Side-chain preferences of a nanobody against the SecDF P1 head subdomain

A methionine on one of the target's loops is the landmark of this site, touched by both CDR1 and CDR3 of the starting nanobody. The target is a SecDF P1 head subdomain domain-containing protein from an unclassified Curtobacterium. All structures and outcomes here are computed, so each verdict reflects a predicted interface and no measured affinity.

Target sequence: MKGPRFTRLAAAAGLVAVLTGCATQAPPADGPAMKSLQLRAVVSEVEEACTAPPVTTDVAASACDQDGATTYRLAKSLGSITPTSAHLSDGEGAGGSIVLQLDRTDSDVLASATRETIDERMAILLDGRVISAPQVMEPLTGGEVTLAFGSSAEAREVDDRLRATTSEDSR

Starting nanobody: QVQLVESGGGLVQPGGRLRLSCAASGFIFRNTLMQWYRQSPGTERELVAAIKNEDTPPDYGDSVKGRFTISRDNAKTTVYLEMNSLKPEDTATYYCSAIPYLQQYWGRGTQVTVSS

The two are predicted to dock like this:
């Protein structure tokens, strides 16, 4: 008997099957898909219950914040950016921030938008709702954006939505 | 010009206390996320505590929870870190950080040394 190298061949056959499986199951080619963020100048804001629909156009519009407690009046779109990656900066219980990386094209969009809004507030929209509206202090040209939230839970919720499936599945 | 100036570091015995301050200027302080980080030589900078406003509970890293307290004074544009029950493992440079506008800004740091 020979070896039953057959036992080893069965293990090698398992290896061959794994290799065959590997040959037919290439690893994912792309990183995670990210949703786009729309940029707009803030005309005004009011802390009142918001009934505006999610923003779906590029023209001036009203928009809600995430929880519907604030109504924003927004100028026309300054453009959209799609992060190439997002990193949740979250210690258990620590305040939440999200670090976004942008490619050169979207870095230029952000630089142009922030240049147009110096000393004004610029709203950042996800799914047609305002997630951040900071005062613009200087043009941003570095390709990295840090979003700050009031809680780890809020930051995690936004991070999850940034990584959600593309709009084709948003029925 | 965002400026963050830490103070209150020093040498302290194990079990001791220190209070760090971070004086902030050059941005709208109210409702800006303020953070404390620390770094020991040869390690990565770690988040210690964070506070955004009075309506949201402060957050703490696991290693300092229950011993450290972050607070803010909007009138003085100052963030504090009260450190109690200090351990040799708390020896580090402590950095104030702010995210007033889509970028993270850092102070120069203040040294805390807990005698080992």

Numbering runs sequentially along each chain, with no antibody scheme. At the start, the binder's CDR3 lies against the target's Pro134 to Leu140 loop and the strand around Thr146, while CDR2 meets the loops carrying Gly95 and Gly150. Every change is to the binder, and each variant is compared with its parent, the best design so far.

With Lys52→Met/Gln103→Arg, the predicted effect is positive. In CDR2, Lys52 touches only the target's Gly150, whereas Met52 also covers Ala148 and Phe149. In CDR3, Arg103 keeps the glutamine's contact with target Leu140 and adds a salt bridge to Glu138. The binder's Gln35 and Ala50 also engage target Gly95. Better nonpolar cover and charge pairing are both plausible causes, and the pair carries forward.

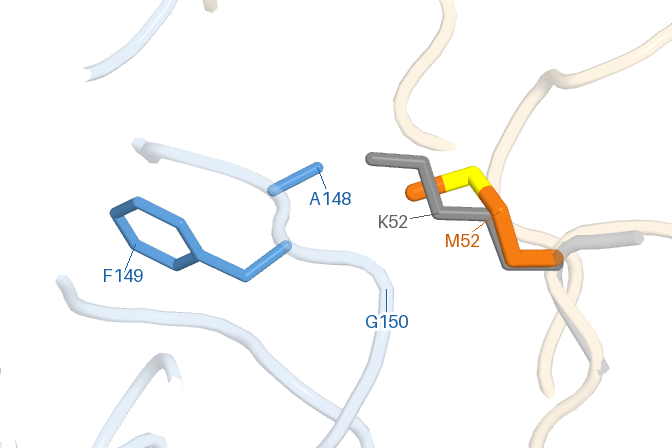
Lys52→Met beside target Ala148, Phe149 and Gly150, with the old side chain gray, the new one orange and target residues blue. Only one of the repeated predictions is pictured each time, with dashes for its possible hydrogen bonds; the text goes by what most predictions agree on, which may be fewer bonds.

Leu102→Lys has a strongly negative predicted effect. The parent's CDR3 leucine sits among the target's Ile124, Pro134, Leu140 and Val145, and its backbone hydrogen-bonds to that of Thr146. The lysine variant cannot be placed reliably, probably because this nonpolar pocket offers a charge no compensation. Leu102 stays.

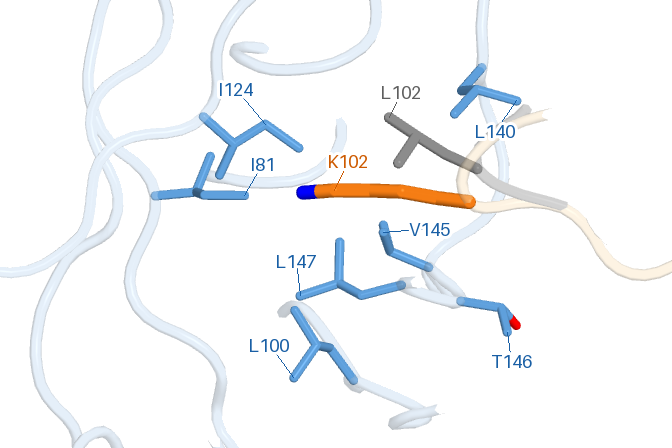
Leu102→Lys laid onto the parent's pose, near target Ile124, Leu140, Val145 and Thr146.

For Met52→Gln/Leu102→Gln, the predicted effect is also strongly negative. Amides replace the methionine over target Ala148 to Gly150 and the leucine in the pocket, and the model finds no dependable binding position. Burying a polar group at 102 is a likely cause, though position 52 may contribute. The parent is kept.

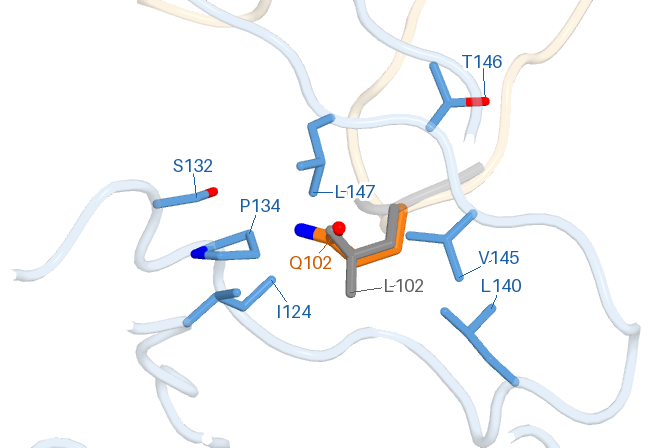
Leu102→Gln laid onto the parent's pose, near target Ile124, Pro134, Leu140 and Val145.

Leu33→Ile/Tyr105→Phe gives a large negative predicted effect. In CDR1, Leu33 spans the target's Gly96 and Ala148; isoleucine leaves Gly96 and leans toward Phe149 and Gly150. In CDR3, Phe105 lacks the hydroxyl that bonds to target Glu138. The binder's Gln35 and Ala50 also lose target Gly95, and new contacts elsewhere do not compensate. Either change could be responsible, and neither is kept.

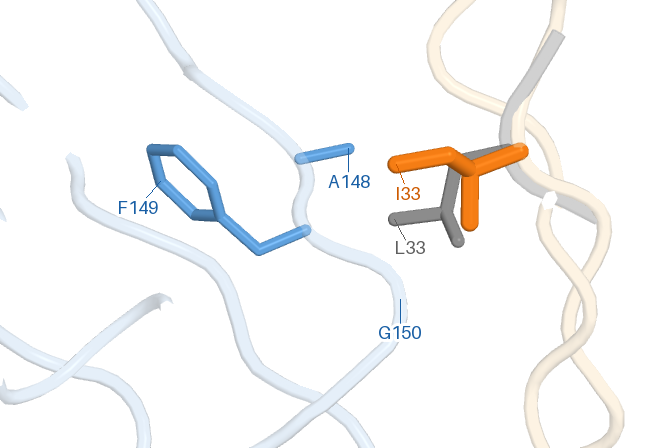
Leu33→Ile, with the parent laid onto the new pose, beside target Ala148, Phe149 and Gly150.

The predicted effect of Leu33→Thr/Ile99→Thr is strongly negative, and the parent stands. Leu33 and CDR3's Ile99 flank the target's Ala148, with Ile99 also touching Thr146. With threonines, no trustworthy arrangement emerges. Two smaller, more polar side chains may leave this strand too poorly covered.

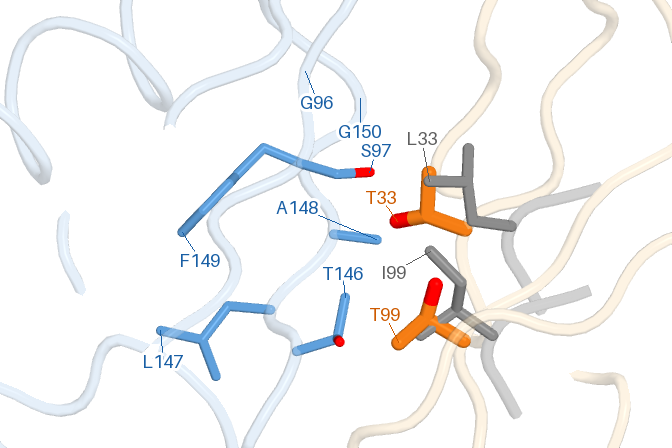
Leu33→Thr/Ile99→Thr near target Gly96, Thr146 and Ala148.

Met52→Phe has a positive predicted effect and becomes the parent. The ring keeps the target's Phe149 and Gly150 but gives up Ala148, and the binder's Phe27 loses target Met137. The contacts alone do not explain the gain; a rigid, flat ring may simply rest well on the backbone that a glycine leaves exposed.

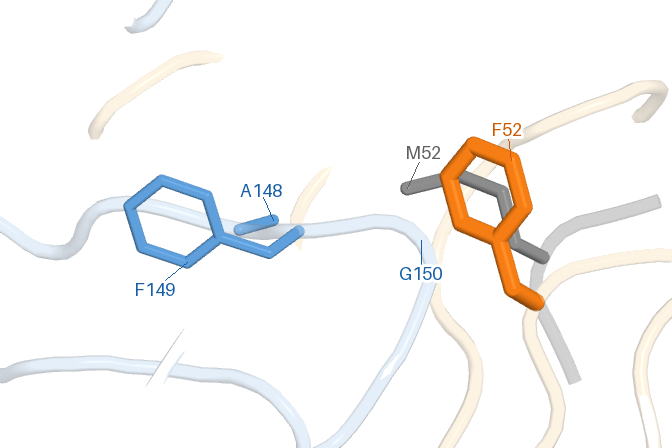
Met52→Phe beside target Ala148, Phe149 and Gly150.

With Leu102→Ser, the predicted effect is strongly negative and the modelled placement is unreliable. Serine is presumably too small and polar to fill the space between the target's Ile124, Leu140 and Val145, so removing leucine is costly even when no charge is introduced. The change is dropped.

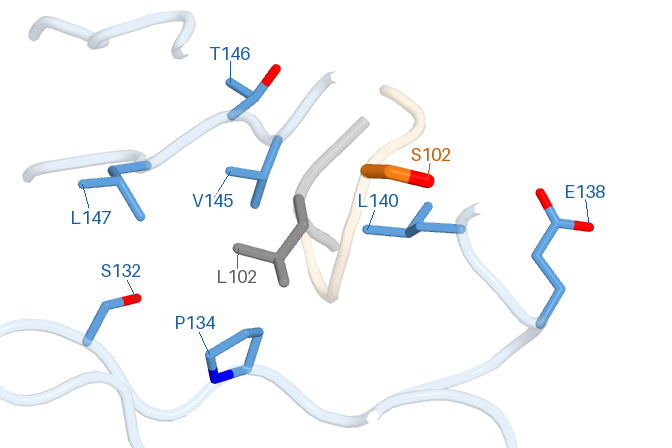
Leu102→Ser near target Pro134, Leu140, Val145 and Thr146.

Leu33→Met/Thr56→Ile produces a large negative predicted effect and is set aside. Met33 keeps target Ala148 but loses Gly96, while Ile56 in CDR2 rests on target Gly150, which threonine only grazes. The binder's Gln35 loses its hydrogen bond to target Ser97, and its Leu47 and Ala50 leave Gly95. Loosening along this glycine-rich stretch may explain the result, though neither change is isolated.

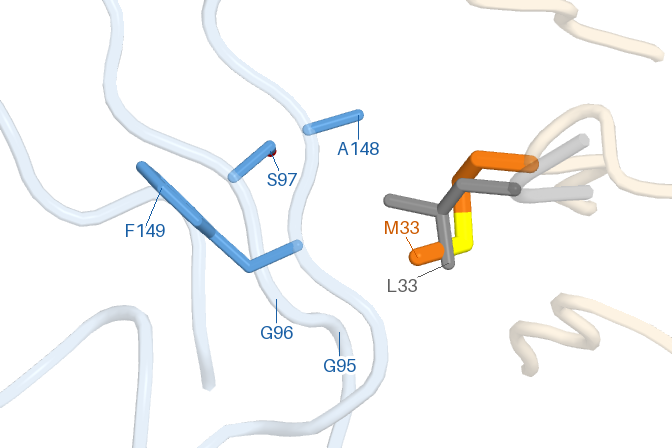
Leu33→Met near target Gly95, Gly96, Ser97 and Ala148.

For Tyr101→Pro, the predicted effect is strongly negative. The CDR3 tyrosine lies along the target loop from Pro134 to Glu138, touches Leu140 and hydrogen-bonds to the Glu138 backbone. Proline retains only Met137, and contacts at target Gly95 and Ser97 fall away too. It probably covers too little of the loop and may also constrain CDR3. The parent keeps tyrosine.

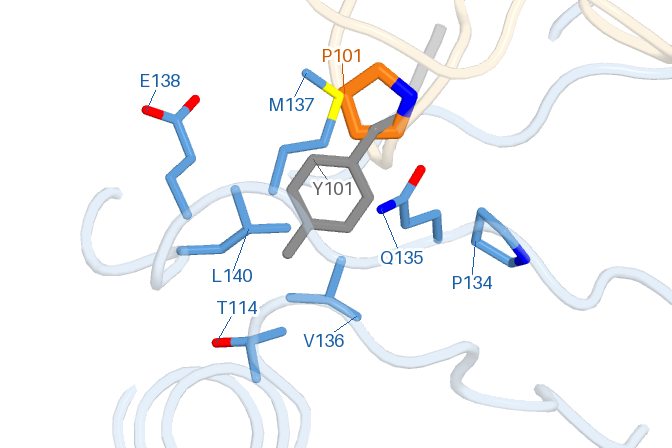
Tyr101→Pro beside the target loop from Pro134 to Leu140.

Ile99→Val is essentially neutral in the prediction. Valine touches the same target residues, Thr146 and Ala148, although the binder's Pro100 loses target Met137 and its Tyr101 loses Pro134 and Val136. A slightly smaller branched hydrocarbon seems adequate here, but without a gain it is not adopted.

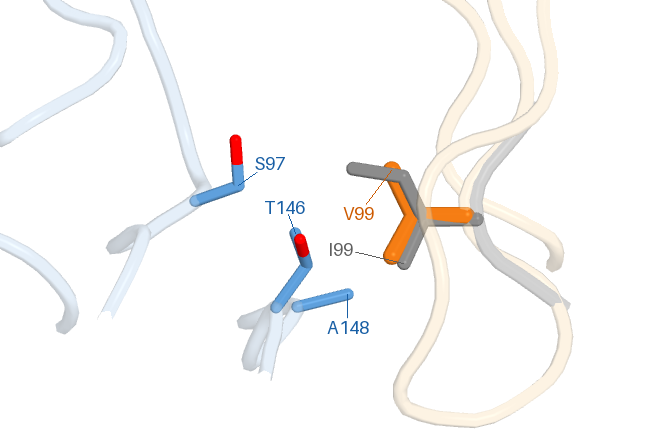
Ile99→Val beside target Ser97, Thr146 and Ala148.

The predicted effect of Gly26→Asn/Leu102→Phe is likewise neutral. Position 26 in CDR1 only brushes target Met137 with either residue. Phe102 keeps all of leucine's pocket contacts and the backbone bond to target Thr146, and extends to Met122 and Leu147. The pocket appears to accept a larger hydrophobic group, but the pair brings no net benefit and the parent remains.

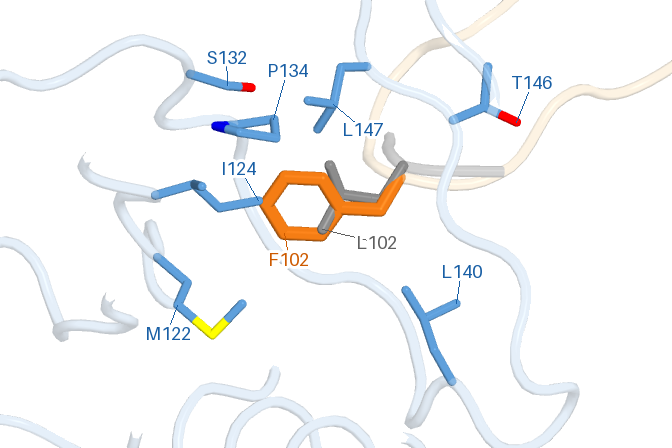
Leu102→Phe among target Met122, Ile124, Pro134, Leu140 and Leu147.

Phe52→Trp/Ile99→Val also has a negligible predicted effect. Tryptophan keeps target Gly150, spreads onto Gly96, Ser151 and Ser152, and hydrogen-bonds to the Phe149 backbone. Val99 still meets target Thr146 and Ala148, while the binder's Tyr101 loses its bond to the Glu138 backbone. Since valine alone is neutral, tryptophan looks tolerated but no better than phenylalanine. Neither change is kept.

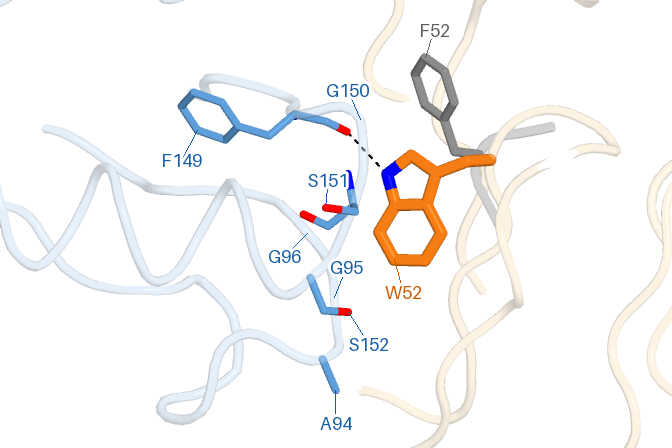
Phe52→Trp near target Gly96, Phe149, Gly150, Ser151 and Ser152.

With Thr56→Ser/Tyr101→Phe, the predicted effect is positive. Ser56 hydrogen-bonds to the backbone of target Gly150, which threonine hardly reaches. Phe101 gives up the bond to the Glu138 backbone but stays along the target loop and adds Thr114, suggesting that the ring matters more than the hydroxyl. The binder's Phe52 also gains target Gly96, Ser151 and Ser152. The credit cannot be divided, and both changes enter the parent.

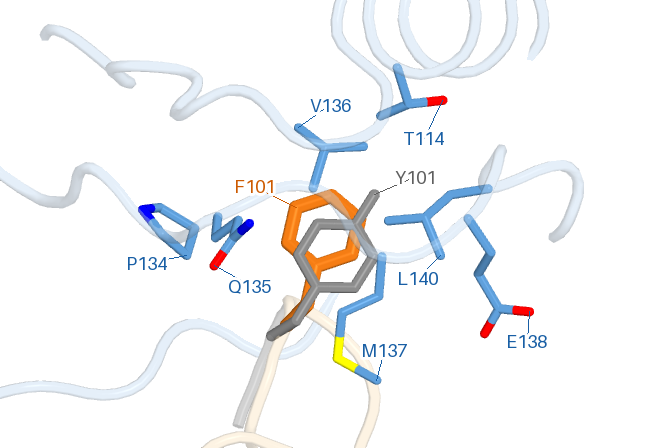
Tyr101→Phe beside target Thr114 and the loop from Pro134 to Leu140.

Leu33→Tyr/Asn53→Arg has a large negative predicted effect. Tyr33 keeps target Gly96 and Ala148, adds Phe149 and hydrogen-bonds to the Gly96 backbone. In CDR2, Asn53 skims target Gly150, and arginine finds no lasting partner. Meanwhile the binder's Gln35, Ala50 and Phe52 lose target Ser97, Gly95 and Gly96, respectively. The bulkier ring may displace its neighbors, though arginine could share the blame. The parent is unchanged.

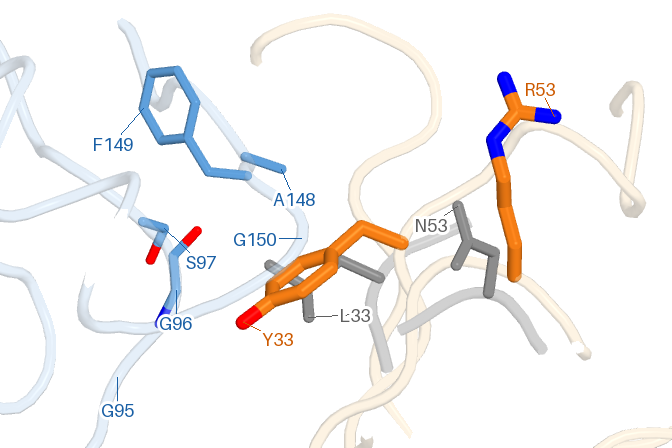
Leu33→Tyr/Asn53→Arg near target Gly96, Ser97, Ala148, Phe149 and Gly150.

For Tyr105→His, the predicted effect is neutral, and tyrosine stays. Its hydrogen bond to target Glu138 disappears, and histidine makes no persistent contact. That bond therefore seems dispensable, which points suspicion toward position 33 in the earlier Leu33→Ile/Tyr105→Phe variant.

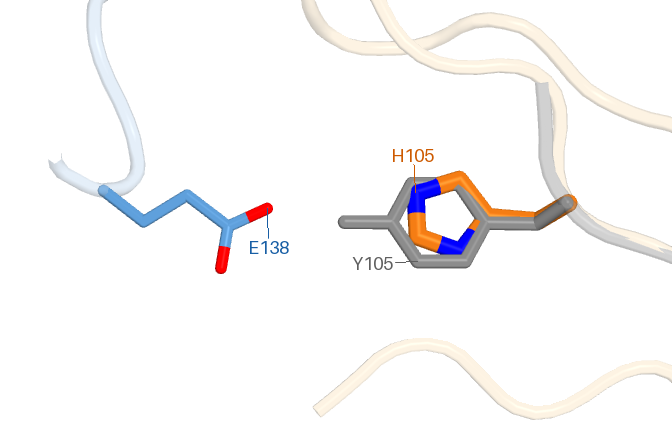
Tyr105→His near target Glu138.

The predicted effect of Ala50→His is strongly negative. The CDR2 alanine rests on target Gly95; histidine keeps that contact and hydrogen-bonds to Ser152 and the Ala94 backbone. However, the binder's Gln35 loses target Ser97, and its Phe52 leaves Gly96 and Ser151. The larger side chain probably disturbs a close fit that new hydrogen bonds cannot replace. Alanine is retained.

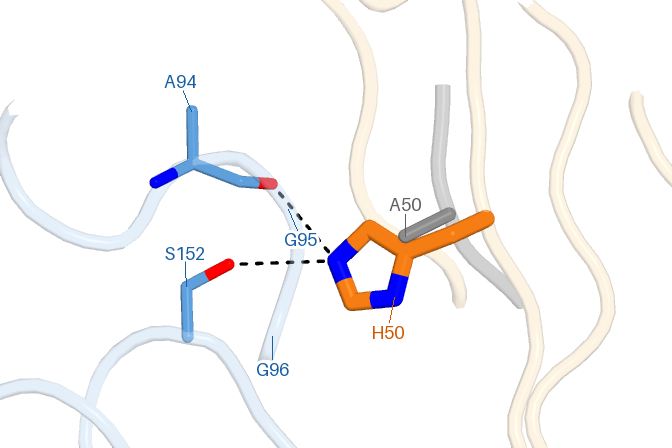
Ala50→His beside target Ala94, Gly95, Gly96 and Ser152.

Leu102→Thr gives a strongly negative predicted effect and is discarded. Threonine only skims the target's Leu140, Val145 and Thr146, losing Ile124, Pro134 and the backbone hydrogen bond. The whole nanobody shifts, and its Gln35 releases target Gly95 and Ser97. A filled hydrophobic pocket thus appears to hold the rest of the interface in position.

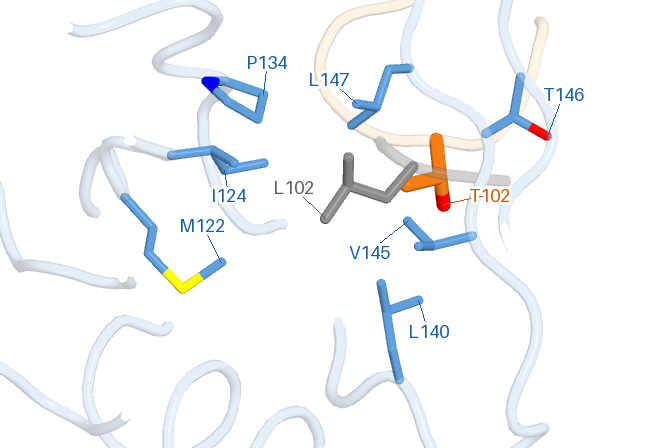
Leu102→Thr near target Ile124, Pro134, Leu140, Val145 and Thr146.

With Ser56→Asn/Phe101→Arg, the predicted effect is negative. Asn56 preserves the bond to the target's Gly150 backbone, but Arg101 keeps only Gln135 and Met137, leaving Thr114, Pro134, Val136 and Leu140. The binder's Phe52 also loses target Gly96, Ser151 and Ser152. Losing the aromatic ring is the likelier cause, although it is not tested alone here. The parent is kept.

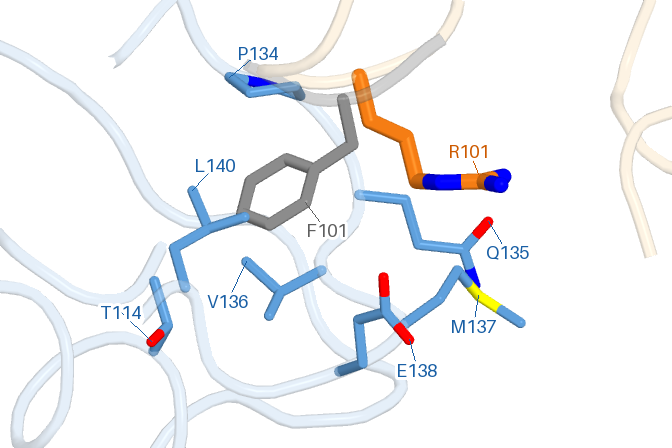
Phe101→Arg beside target Thr114 and the loop from Pro134 to Leu140.

The best design overall carries Lys52→Phe/Thr56→Ser/Tyr101→Phe/Gln103→Arg. Its predicted interface is confidently modelled and far better than that of the starting nanobody.

Final nanobody: QVQLVESGGGLVQPGGRLRLSCAASGFIFRNTLMQWYRQSPGTERELVAAIFNEDSPPDYGDSVKGRFTISRDNAKTTVYLEMNSLKPEDTATYYCSAIPFLRQYWGRGTQVTVSS

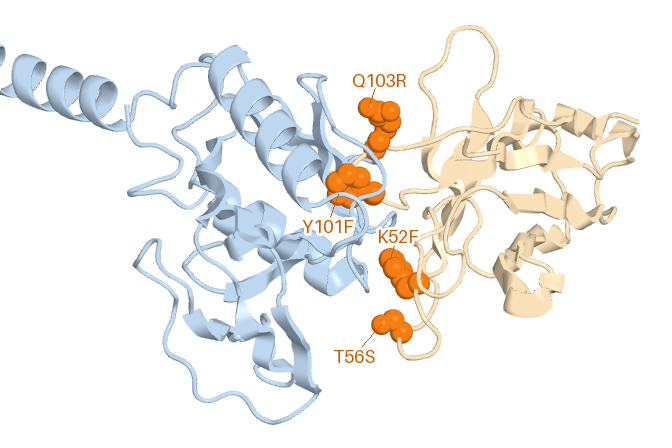
The whole final complex, with the target pale blue, the binder pale orange and side chains that differ from the start as orange spheres.

Above all, the predictions favor a sizable hydrophobic residue at binder position 102, leucine or apparently phenylalanine, filling the pocket of target Ile124, Pro134, Leu140 and Val145 while its backbone pairs with Thr146. They favor aromatic rings at 101, along the target's Met137 loop, and at 52, over Gly150. Isoleucine or valine suits 99. Arg103 opposite target Glu138 and Ser56 at the Gly150 backbone belong to the best design, though each arrives with another change, and the bond from Tyr105 looks optional.

Near the target's Gly95 to Ser97 stretch, the predictions favor keeping the binder's Ala50 small and its Gln35 hydrogen bonds intact. Leu33 is the safest choice, since every variant replacing it fares much worse, though always alongside a second change. The choices to avoid are polar or charged side chains at 102, proline and probably arginine at 101, and added bulk at 50, even when it brings new hydrogen bonds.